Q: The target is a PemK/MazF family toxin of a type II toxin-antitoxin system, from an unclassified Tychonema, possibly a single domain: MTLNSKRGEIWLVQLDPTRGQEIQKTRPAVIISSEMLSSIPMRIIIPVAKWQPKFQNRPFMIPIQRTEENGLDTDSVGNILQIRSVASERFVKCLG

The starting binder is an antibody Fv: VH: EVQLVESGGGLIQPGGSLRLSCAASGLTVSSVQMSWVRQAPGKGLEWVSVIYSRGRIFYADSVKGRFTISRDNSKNTLYLQMNSLRAEDTAVYYCARLRPRNGSWGQGTLVTVSS VL: DIQMTQSPSSLSASVGDRVTITCQASQDIDKYLNWYQQKPGKAPKLLIYDASSLYTGVPSRFSGSGSGTDFTFTISSLQPEDIATYYCQQNLTNPTTFGQGTRLEIK

Predicted complex (target, then binder):
């Protein structure tokens, strides 16, 4: 099954199974790799979490403002420590 | 105040075509995700299609290849072109904003596919 | 596709009663579950999103709970204007899918 996700889109991504401090469950993620660079159905993503005050001073937490175009429910952060290469099978729904 | 007004429904024979329109006010169709959802008489709701603000489009398997969602941003109007209609396409068709959490729906337009 | 099963398919209750409707998903949908109210001849209206969050302008007698596969919708004190069919909807995957509906009547 190919959902044909594209760079710059935000999708709900099934991240399990995971280990340690890896972000778990199905979460929003930003696709940062180009869909045109690989015949292999893999994408590089940055998981997205809701913004919290404790993230204000963390350099790995990149602000992502909610917009109507990107489909996020609330202002959020991209967690670049959690950048991950994932199979396209993990993509469950386009948010924007 | 958001208003969505569907039109273009009617009676059509199997194999025929119809184009539904959804005129919007209080929102800009190009800036939000817009969906079509249908409800057969006496039955539940079935999602049909979505167009995202950036132009990505998805269809339910039951309508793929037969239905085309589109929009005309200058008229602030969403469309559903329905071709090769079948009896099971008989339903009230709603345009709706299903995401984020705004929950706006039109009043629906009835499509009846019958010999 | 994710199947959504509601129970009961219909029920009758008296004004003032507590009403409970359940929805079961065929697989884990986390919290991505909405509840809608549809009155005869009208479009559905969103009541609850993300399993438990009340949509703007919805009376506080409506509530939702659950996560994973089992979800509950509650009307704490039934009012005459609550006669409707209620639908759950999973919004985790495409296609988004709806339960078959629960028809609520007043005795």
């Amino acid at each position: 099954m190919t959902l044909n996700s594209k760079r710059g889109e935000i999708w709900l991504v099934q991240l399990d199974p995971t280990r340690g401090q890896e972000i778990q469950k199905t979460r929003p993620a930003v696709i940062i790799s180009s869909e045109m660079l690989s015949s292999i159905p893999m994408r590089i993503i940055i998981p997205v979490a809701k913004w919290q005050p404790k993230f204000q001073n963390r350099p790995f937490m990149i602000p992502i403002q909610r917009t109507e175009e990107n489909g996020l429910d609330t202002d959020s952060v991209g967690n670049i420590l959690q950048i991950r290469s994932v199979a396209s099978e993990r993509f469950v729904k386009c948010l924007g | 105040e958001v208003q969505l007004v569907e039109s273009g429904g009617g009676l059509i024979q199997p194999g025929g075509s119809l184009r539904l329109s959804c005129a919007a006010s209080g929102l800009t169709v190009s800036s939000v995700q817009m969906s079509w959802v249908r409800q057969a008489p006496g039955k539940g709701l079935e999602w049909v299609s979505v167009i995202y603000s950036r132009g990505r489009i998805f269809y339910a398997d039951s309508v793929k290849g037969r239905f085309t969602i589109s929009r005309d941003n200058s008229k602030n109007t969403l469309y559903l072109q329905m071709n090769s209609l079948r009896a099971e396409d008989t339903a009230v068709y709603y345009c709706a904003r299903l995401r984020p959490r705004n929950g706006s729906w039109g009043q629906g337009t009835l499509v009846t596919v019958s010999s | 596709d994710i199947q959504m099963t509601q129970s009961p398919s219909s029920l009758s209750a008296s004004v003032g009663d507590r009403v409970t409707i359940t929805c079961q998903a065929s697989q884990d949908i986390d919290k991505y579950l909405n509840w809608y109210q549809q009155k005869p001849g009208k479009a559905p209206k969103l009541l609850i999103y993300d399993a438990s969050s009340l949509y703007t302008g919805v009376p506080s007698r409506f509530s939702g709970s659950g996560s994973g596969t089992d979800f509950t919708f509650t009307i704490s004190s039934l009012q005459p204007e609550d006669i409707a069919t209620y639908y759950c909807q999973q919004n985790l995957t495409n296609p988004t899918t709806f339960g078959q509906g629960t028809r609520l009547e007043i005795k």

Where do they meet?

A: At strands bearing Glu9, Trp11, Thr26, Arg27 and Val92 to Gly96, and an acidic loop from Arg66 to Asp73. Target residues go unprefixed; H: and L: mark the binder's heavy and light chains, each numbered sequentially. All structures and binding effects here are computed, not measured. Each trial mutates the template, the best design so far.

Q: The first trial puts threonine in place of H:Ser31 (grazing Glu68 and Glu69), glutamate in place of H:Arg54 (hydrogen-bonded to Gly8), serine in place of H:Phe58 (against Trp11 and Cys94) and aspartate in place of L:Tyr32 (against Leu12). Enhancing, neutral or detrimental?

A: Strongly detrimental in prediction, with no reliable pose. Losing two aromatic contacts may contribute.

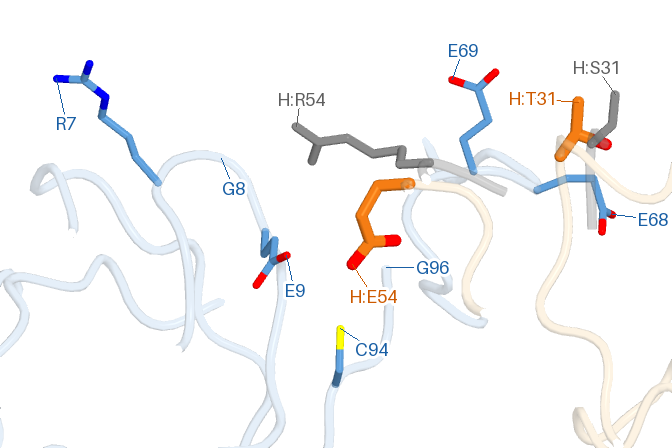
Glutamate at H:54 and threonine at H:31, overlaid on the template's pose near Gly8, Glu68 and Glu69, with old side chains gray, new ones orange and target residues blue. Here and below, any dashes link polar atoms that lie close in one sampled model; the text counts only contacts that most of the models share.

Q: Is arginine in place of H:Ser31, at the edge of Glu68 and Glu69, worth synthesizing for tighter predicted binding?

A: Likely so: predicted binding improves, and this becomes the template. The arginine still only brushes those glutamates, though its charge may suit them. H:Arg56 also shifts from Lys6 toward Trp11 and Cys94.

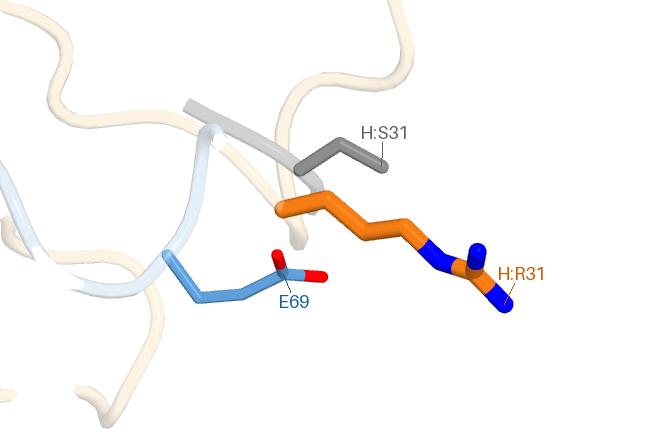
Arginine at H:31 beside Glu69.

Q: Next come glutamate in place of H:Leu98 (no lasting contact), tyrosine in place of H:Pro100 (against Asp73) and aspartate in place of H:Asn102 (grazing Arg66 and Glu68). A predicted gain of affinity?

A: No, predicted affinity is about unchanged, so the template stays. Tyrosine keeps the Asp73 contact, neither acid engages the target, and H:Arg97 loses its salt bridge to Glu68.

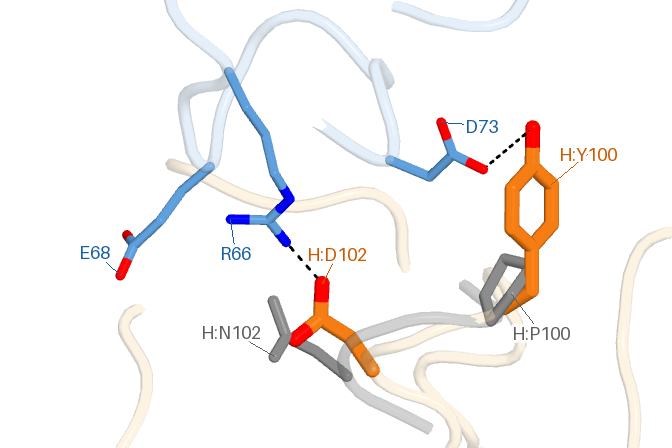
Tyrosine at H:100 and aspartate at H:102 near Arg66, Glu68 and Asp73.

Q: Would valine in place of L:Thr93, which skims Val92 and Lys93, be expected to raise or lower binding?

A: Lower it, by prediction. Valine packs against Val92, but H:Arg56 leaves Trp11 and nears the like-charged Lys6, which may outweigh that gain.

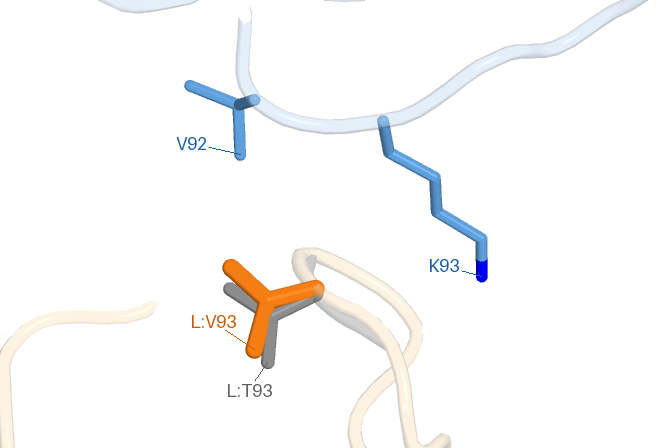
Valine at L:93 beside Val92 and Lys93.

Q: Now that valine comes with histidine in place of H:Arg54 (grazing Arg7 to Glu9), lysine in place of H:Arg56 (touching Leu3, Asn4, Glu9, Trp11 and Cys94) and threonine in place of H:Arg101 (against Arg66). Does recognition improve?

A: Yes, in the prediction, and all four carry forward. Histidine packs on Glu9 and Gly96, lysine keeps the Glu9 salt bridge, and valine meets Val92. Threonine hydrogen-bonds to Arg66 and touches Asp73, plausibly relieving repulsion between two arginines. No single mutation can take the credit.

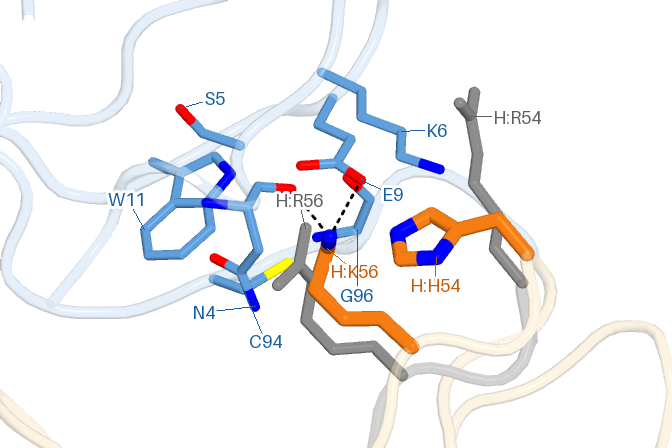
Lysine at H:56 and histidine at H:54 with Asn4, Glu9, Trp11 and Gly96.

Q: H:Tyr52 lies along Cys94 to Gly96, hydrogen-bonding to the Cys94 backbone. Does lysine in its place weaken or strengthen the modelled grip?

A: It is predicted to weaken it greatly, leaving no trustworthy pose. A flexible, charged chain probably cannot replace a flat ring on this uncharged stretch.

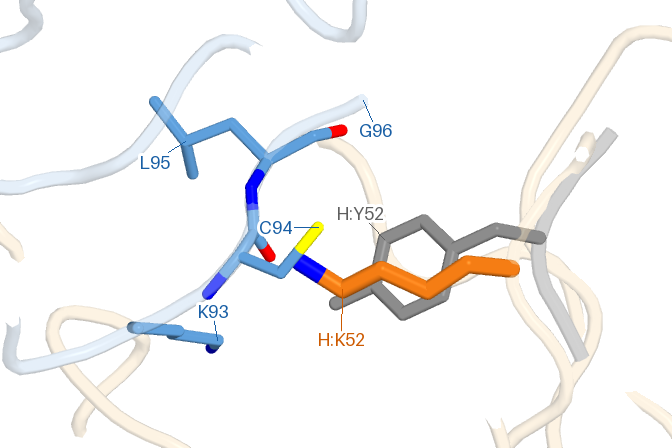
Lysine at H:52, overlaid on the template's pose near Cys94, Leu95 and Gly96.

Q: Take glycine in place of H:Arg31 (now salt-bridged to Glu69), tryptophan in place of H:Arg99 (bonded to the Thr67, Glu68 and Leu72 backbone), serine in place of H:Thr101 (touching Arg66 and Asp73) and methionine in place of L:Tyr32 (on Leu12 and Thr26). How do you classify these?

A: As severely detrimental: the model finds no dependable pose. Stripping two arginines from the acidic loop is one possible cause.

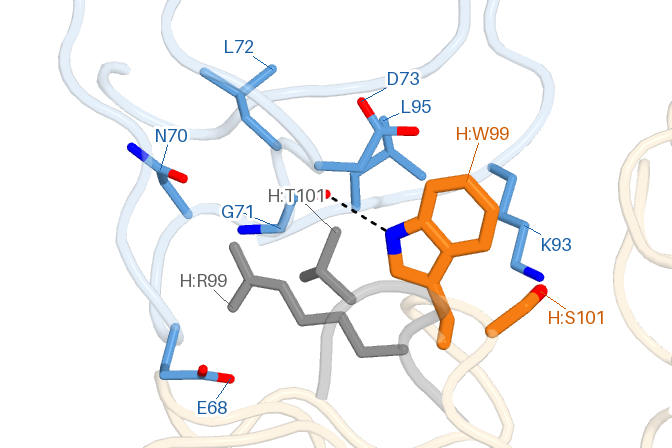
Tryptophan at H:99 and serine at H:101 near Glu68, Leu72 and Asp73.

Q: Consider lysine in place of H:Arg31 (paired with Glu69), phenylalanine in place of L:Tyr32 (hydrogen-bonded to Thr26), isoleucine in place of L:Asn91 (hydrogen-bonded to Lys93) and serine in place of L:Asn94 (against Lys93). Worth making?

A: No, it is predicted to bind far worse, and its pose is uncertain. Phenylalanine and isoleucine lack hydrogen-bonding side chains, which may matter here.

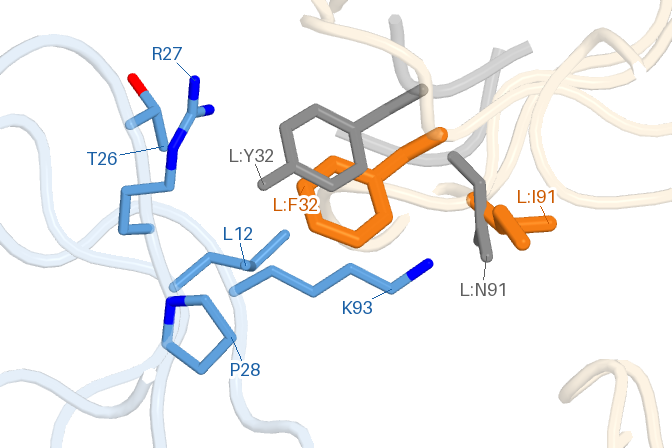
Phenylalanine at L:32 and isoleucine at L:91, overlaid on the template's pose near Thr26 and Lys93.

Q: Does computed affinity gain with glycine in place of both H:Val32 (on Glu68) and H:Ser53 (on Glu69), plus phenylalanine in place of both L:Asp30 (salt-bridged to Arg27) and L:Tyr32 (on Leu12 and Thr26)?

A: No, predicted affinity falls sharply, without a credible pose. The glycines may loosen their loops, while the phenylalanines give up polar bonds.

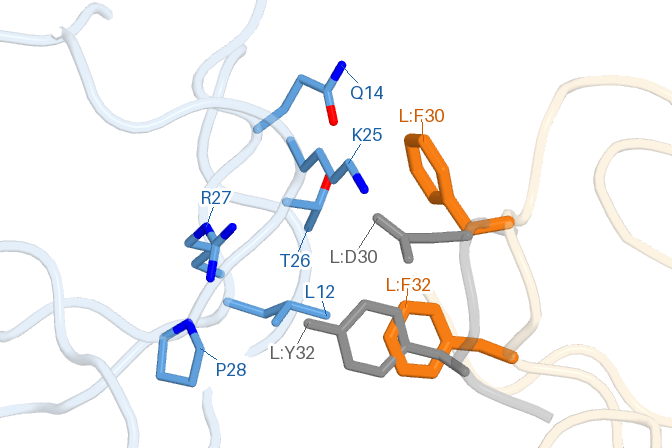
Phenylalanines at L:30 and L:32 near Leu12, Thr26 and Arg27.

Q: Would serine in place of H:Arg31 (paired with Glu69), arginine in place of H:Lys56 (paired with Glu9) and glutamate in place of H:Thr101 (touching Arg66 and Asp73) be predicted to raise or lower binding?

A: They are expected to lower it drastically; no convincing pose emerges. The first two restore starting residues, so suspicion falls on glutamate beside Asp73, though it is not tested alone.

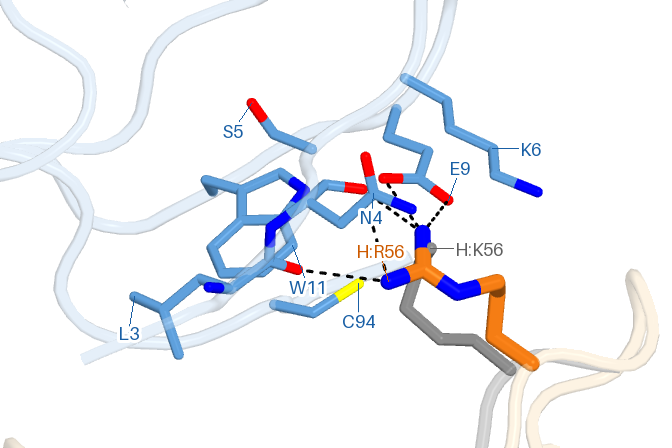
Arginine at H:56 near Asn4, Glu9 and Trp11.

Q: L:Asn94 rests against Lys93. Does arginine in its place improve recognition?

A: No, predicted recognition worsens. Arginine makes only glancing contact with Lys93 and Cys94, perhaps being too long and too positive beside a lysine.

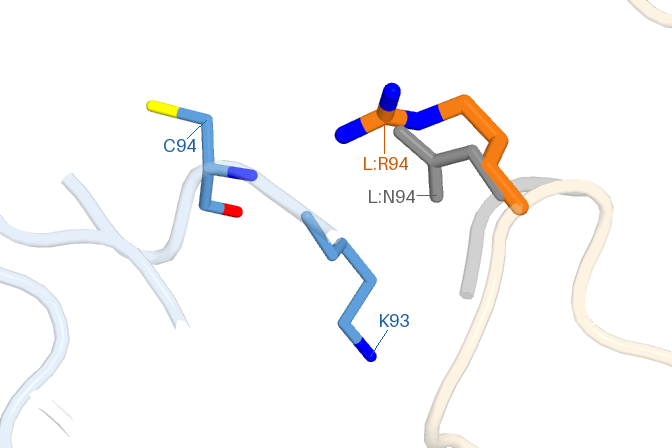
Arginine at L:94 beside Lys93 and Cys94.

Q: What happens to the grip with histidine in place of H:Arg97 (salt-bridged to Glu68), tyrosine in place of L:Asn91 (bonded to Lys93) and isoleucine in place of L:Val93 (on Val92)?

A: It is expected to weaken greatly, with no reliable pose. Histidine probably cannot sustain the salt bridge, and tyrosine may crowd Lys93.

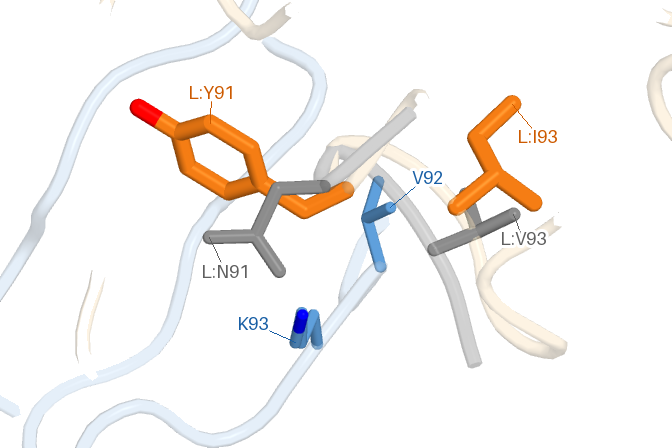
Tyrosine at L:91 and isoleucine at L:93 near Val92 and Lys93.

Q: Is tryptophan in place of H:Phe58, which packs against Cys94, enhancing, neutral or detrimental?

A: Roughly neutral in prediction, so phenylalanine stays. The larger ring makes no lasting contact, and L:Val93 loses Val92. A new hydrogen bond from H:Thr101 to Asp73 may compensate.

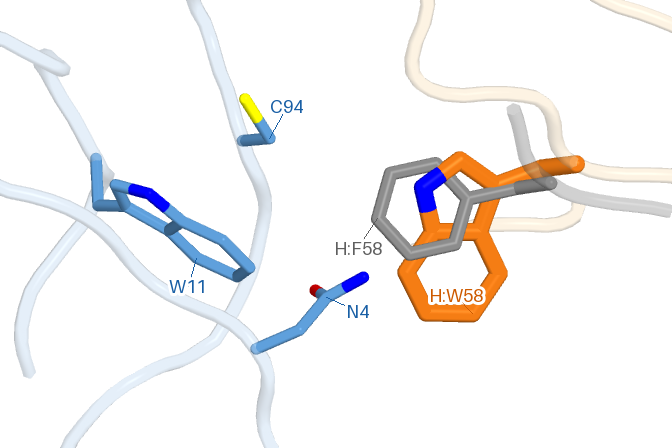
Tryptophan at H:58 near Trp11 and Cys94.

Q: Is it worth synthesizing leucine in place of H:Ser53 (on Glu69), asparagine in place of L:Tyr32 (on Leu12 and Thr26) and histidine in place of L:Asn91 (bonded to Lys93)?

A: No, it is expected to bind much worse, and cannot be placed confidently. Every variant so far lacking L:Tyr32 does likewise, though always with other mutations present.

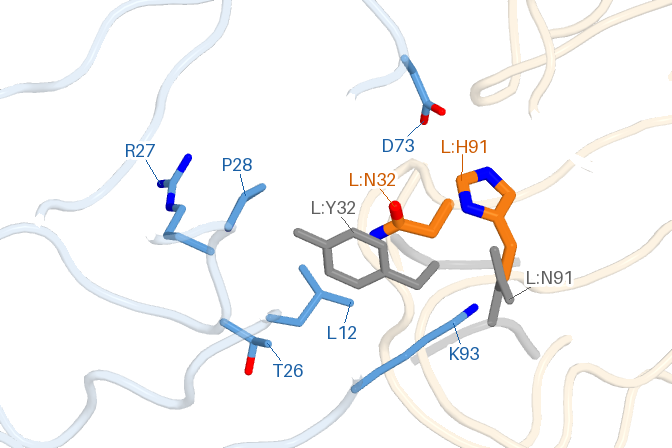
Asparagine at L:32 and histidine at L:91 near Leu12, Thr26 and Lys93.

Q: Is tryptophan in place of H:Ser53, against Glu69, a predicted gain-of-affinity mutation?

A: No, it reduces predicted affinity. It keeps that contact and adds a hydrogen bond to the Glu69 backbone, so the contacts do not explain the loss.

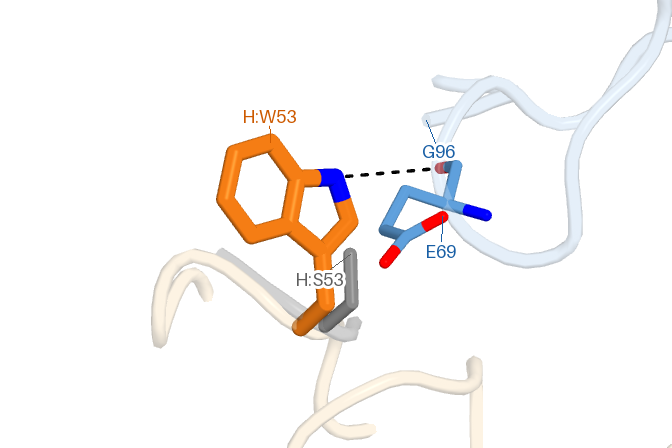
Tryptophan at H:53 near Glu69 and Gly96.

Q: H:Arg99 sits near Arg66, packs on Gly71 and bonds to the Thr67, Glu68 and Leu72 backbone. Would tyrosine in its place be expected to raise or lower binding?

A: Lower it steeply, by prediction. Tyrosine bonds to Gly71 and touches Leu95, but the three original hydrogen bonds vanish, as do the links from H:Arg97 to Glu68 and H:Thr101 to Arg66. Arginine's multiple donors seem to organize this patch.

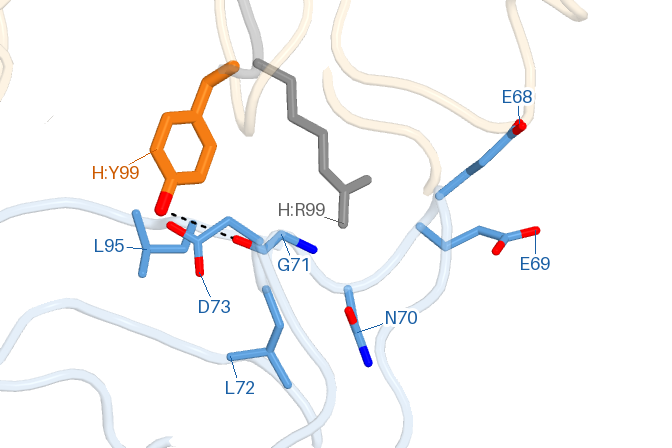
Tyrosine at H:99 near Glu68, Gly71, Leu72 and Leu95.

Q: Does recognition improve with lysine in place of H:Pro100 (on Asp73), aspartate in place of L:Asn91 (hydrogen-bonded to Lys93) and serine in place of L:Pro95 (no lasting contact)?

A: Yes, predicted recognition improves, and all three are kept. Aspartate forms a salt bridge with Lys93, lysine packs on Asp73, and serine stays clear. L:Asn94 gains a hydrogen bond to Cys94, while L:Val93 loses Val92. Matching charges may explain the gain, but no mutation is isolated.

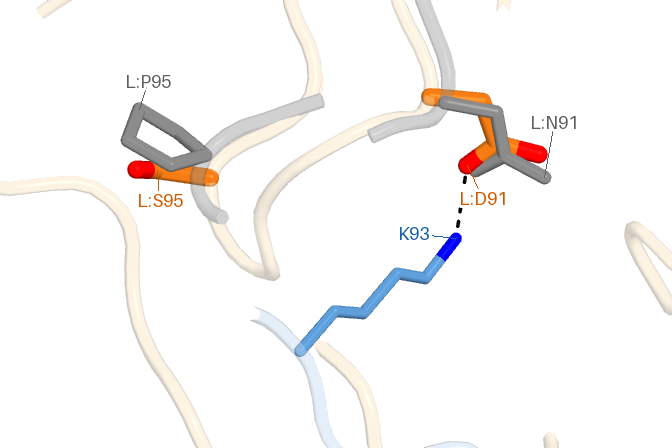
Aspartate at L:91 and serine at L:95, with Lys93.

Q: Which design is best overall?

A: That one, predicted to bind far better than the start, with a confidently modelled interface: VH: EVQLVESGGGLIQPGGSLRLSCAASGLTVSRVQMSWVRQAPGKGLEWVSVIYSHGKIFYADSVKGRFTISRDNSKNTLYLQMNSLRAEDTAVYYCARLRKTNGSWGQGTLVTVSS VL: DIQMTQSPSSLSASVGDRVTITCQASQDIDKYLNWYQQKPGKAPKLLIYDASSLYTGVPSRFSGSGSGTDFTFTISSLQPEDIATYYCQQDLVNSTTFGQGTRLEIK

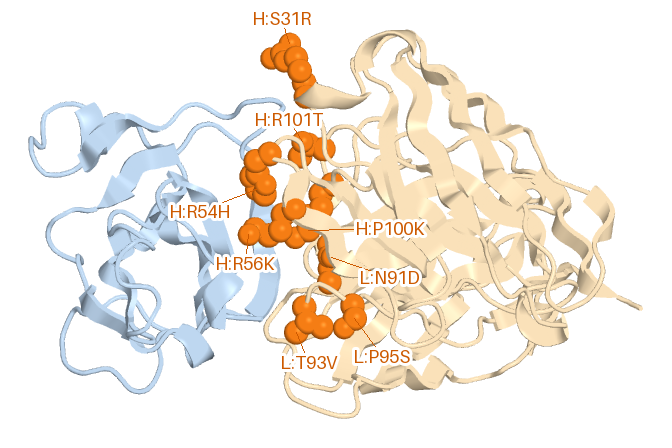
The final complex, target pale blue and binder pale orange, with side chains that differ from the start as orange spheres.

Q: What does this target want from a binder?

A: The predictions favor tyrosine at H:52 along Cys94 to Gly96, and arginines at H:31, H:97 and H:99 facing the acidic loop, the last bonding to its backbone. They also favor H:Lys56 against Glu9, aspartates at L:30 and L:91 against Arg27 and Lys93, and L:Tyr32 on Leu12 and Thr26, although that evidence, like the case for H:Arg97, comes from combined mutations.

They argue against replacing H:Tyr52 or H:Arg99, adding bulk at H:53, and placing arginine at L:94 beside Lys93. An acid at H:101 is suspect, and a larger ring at H:58 brings no predicted gain.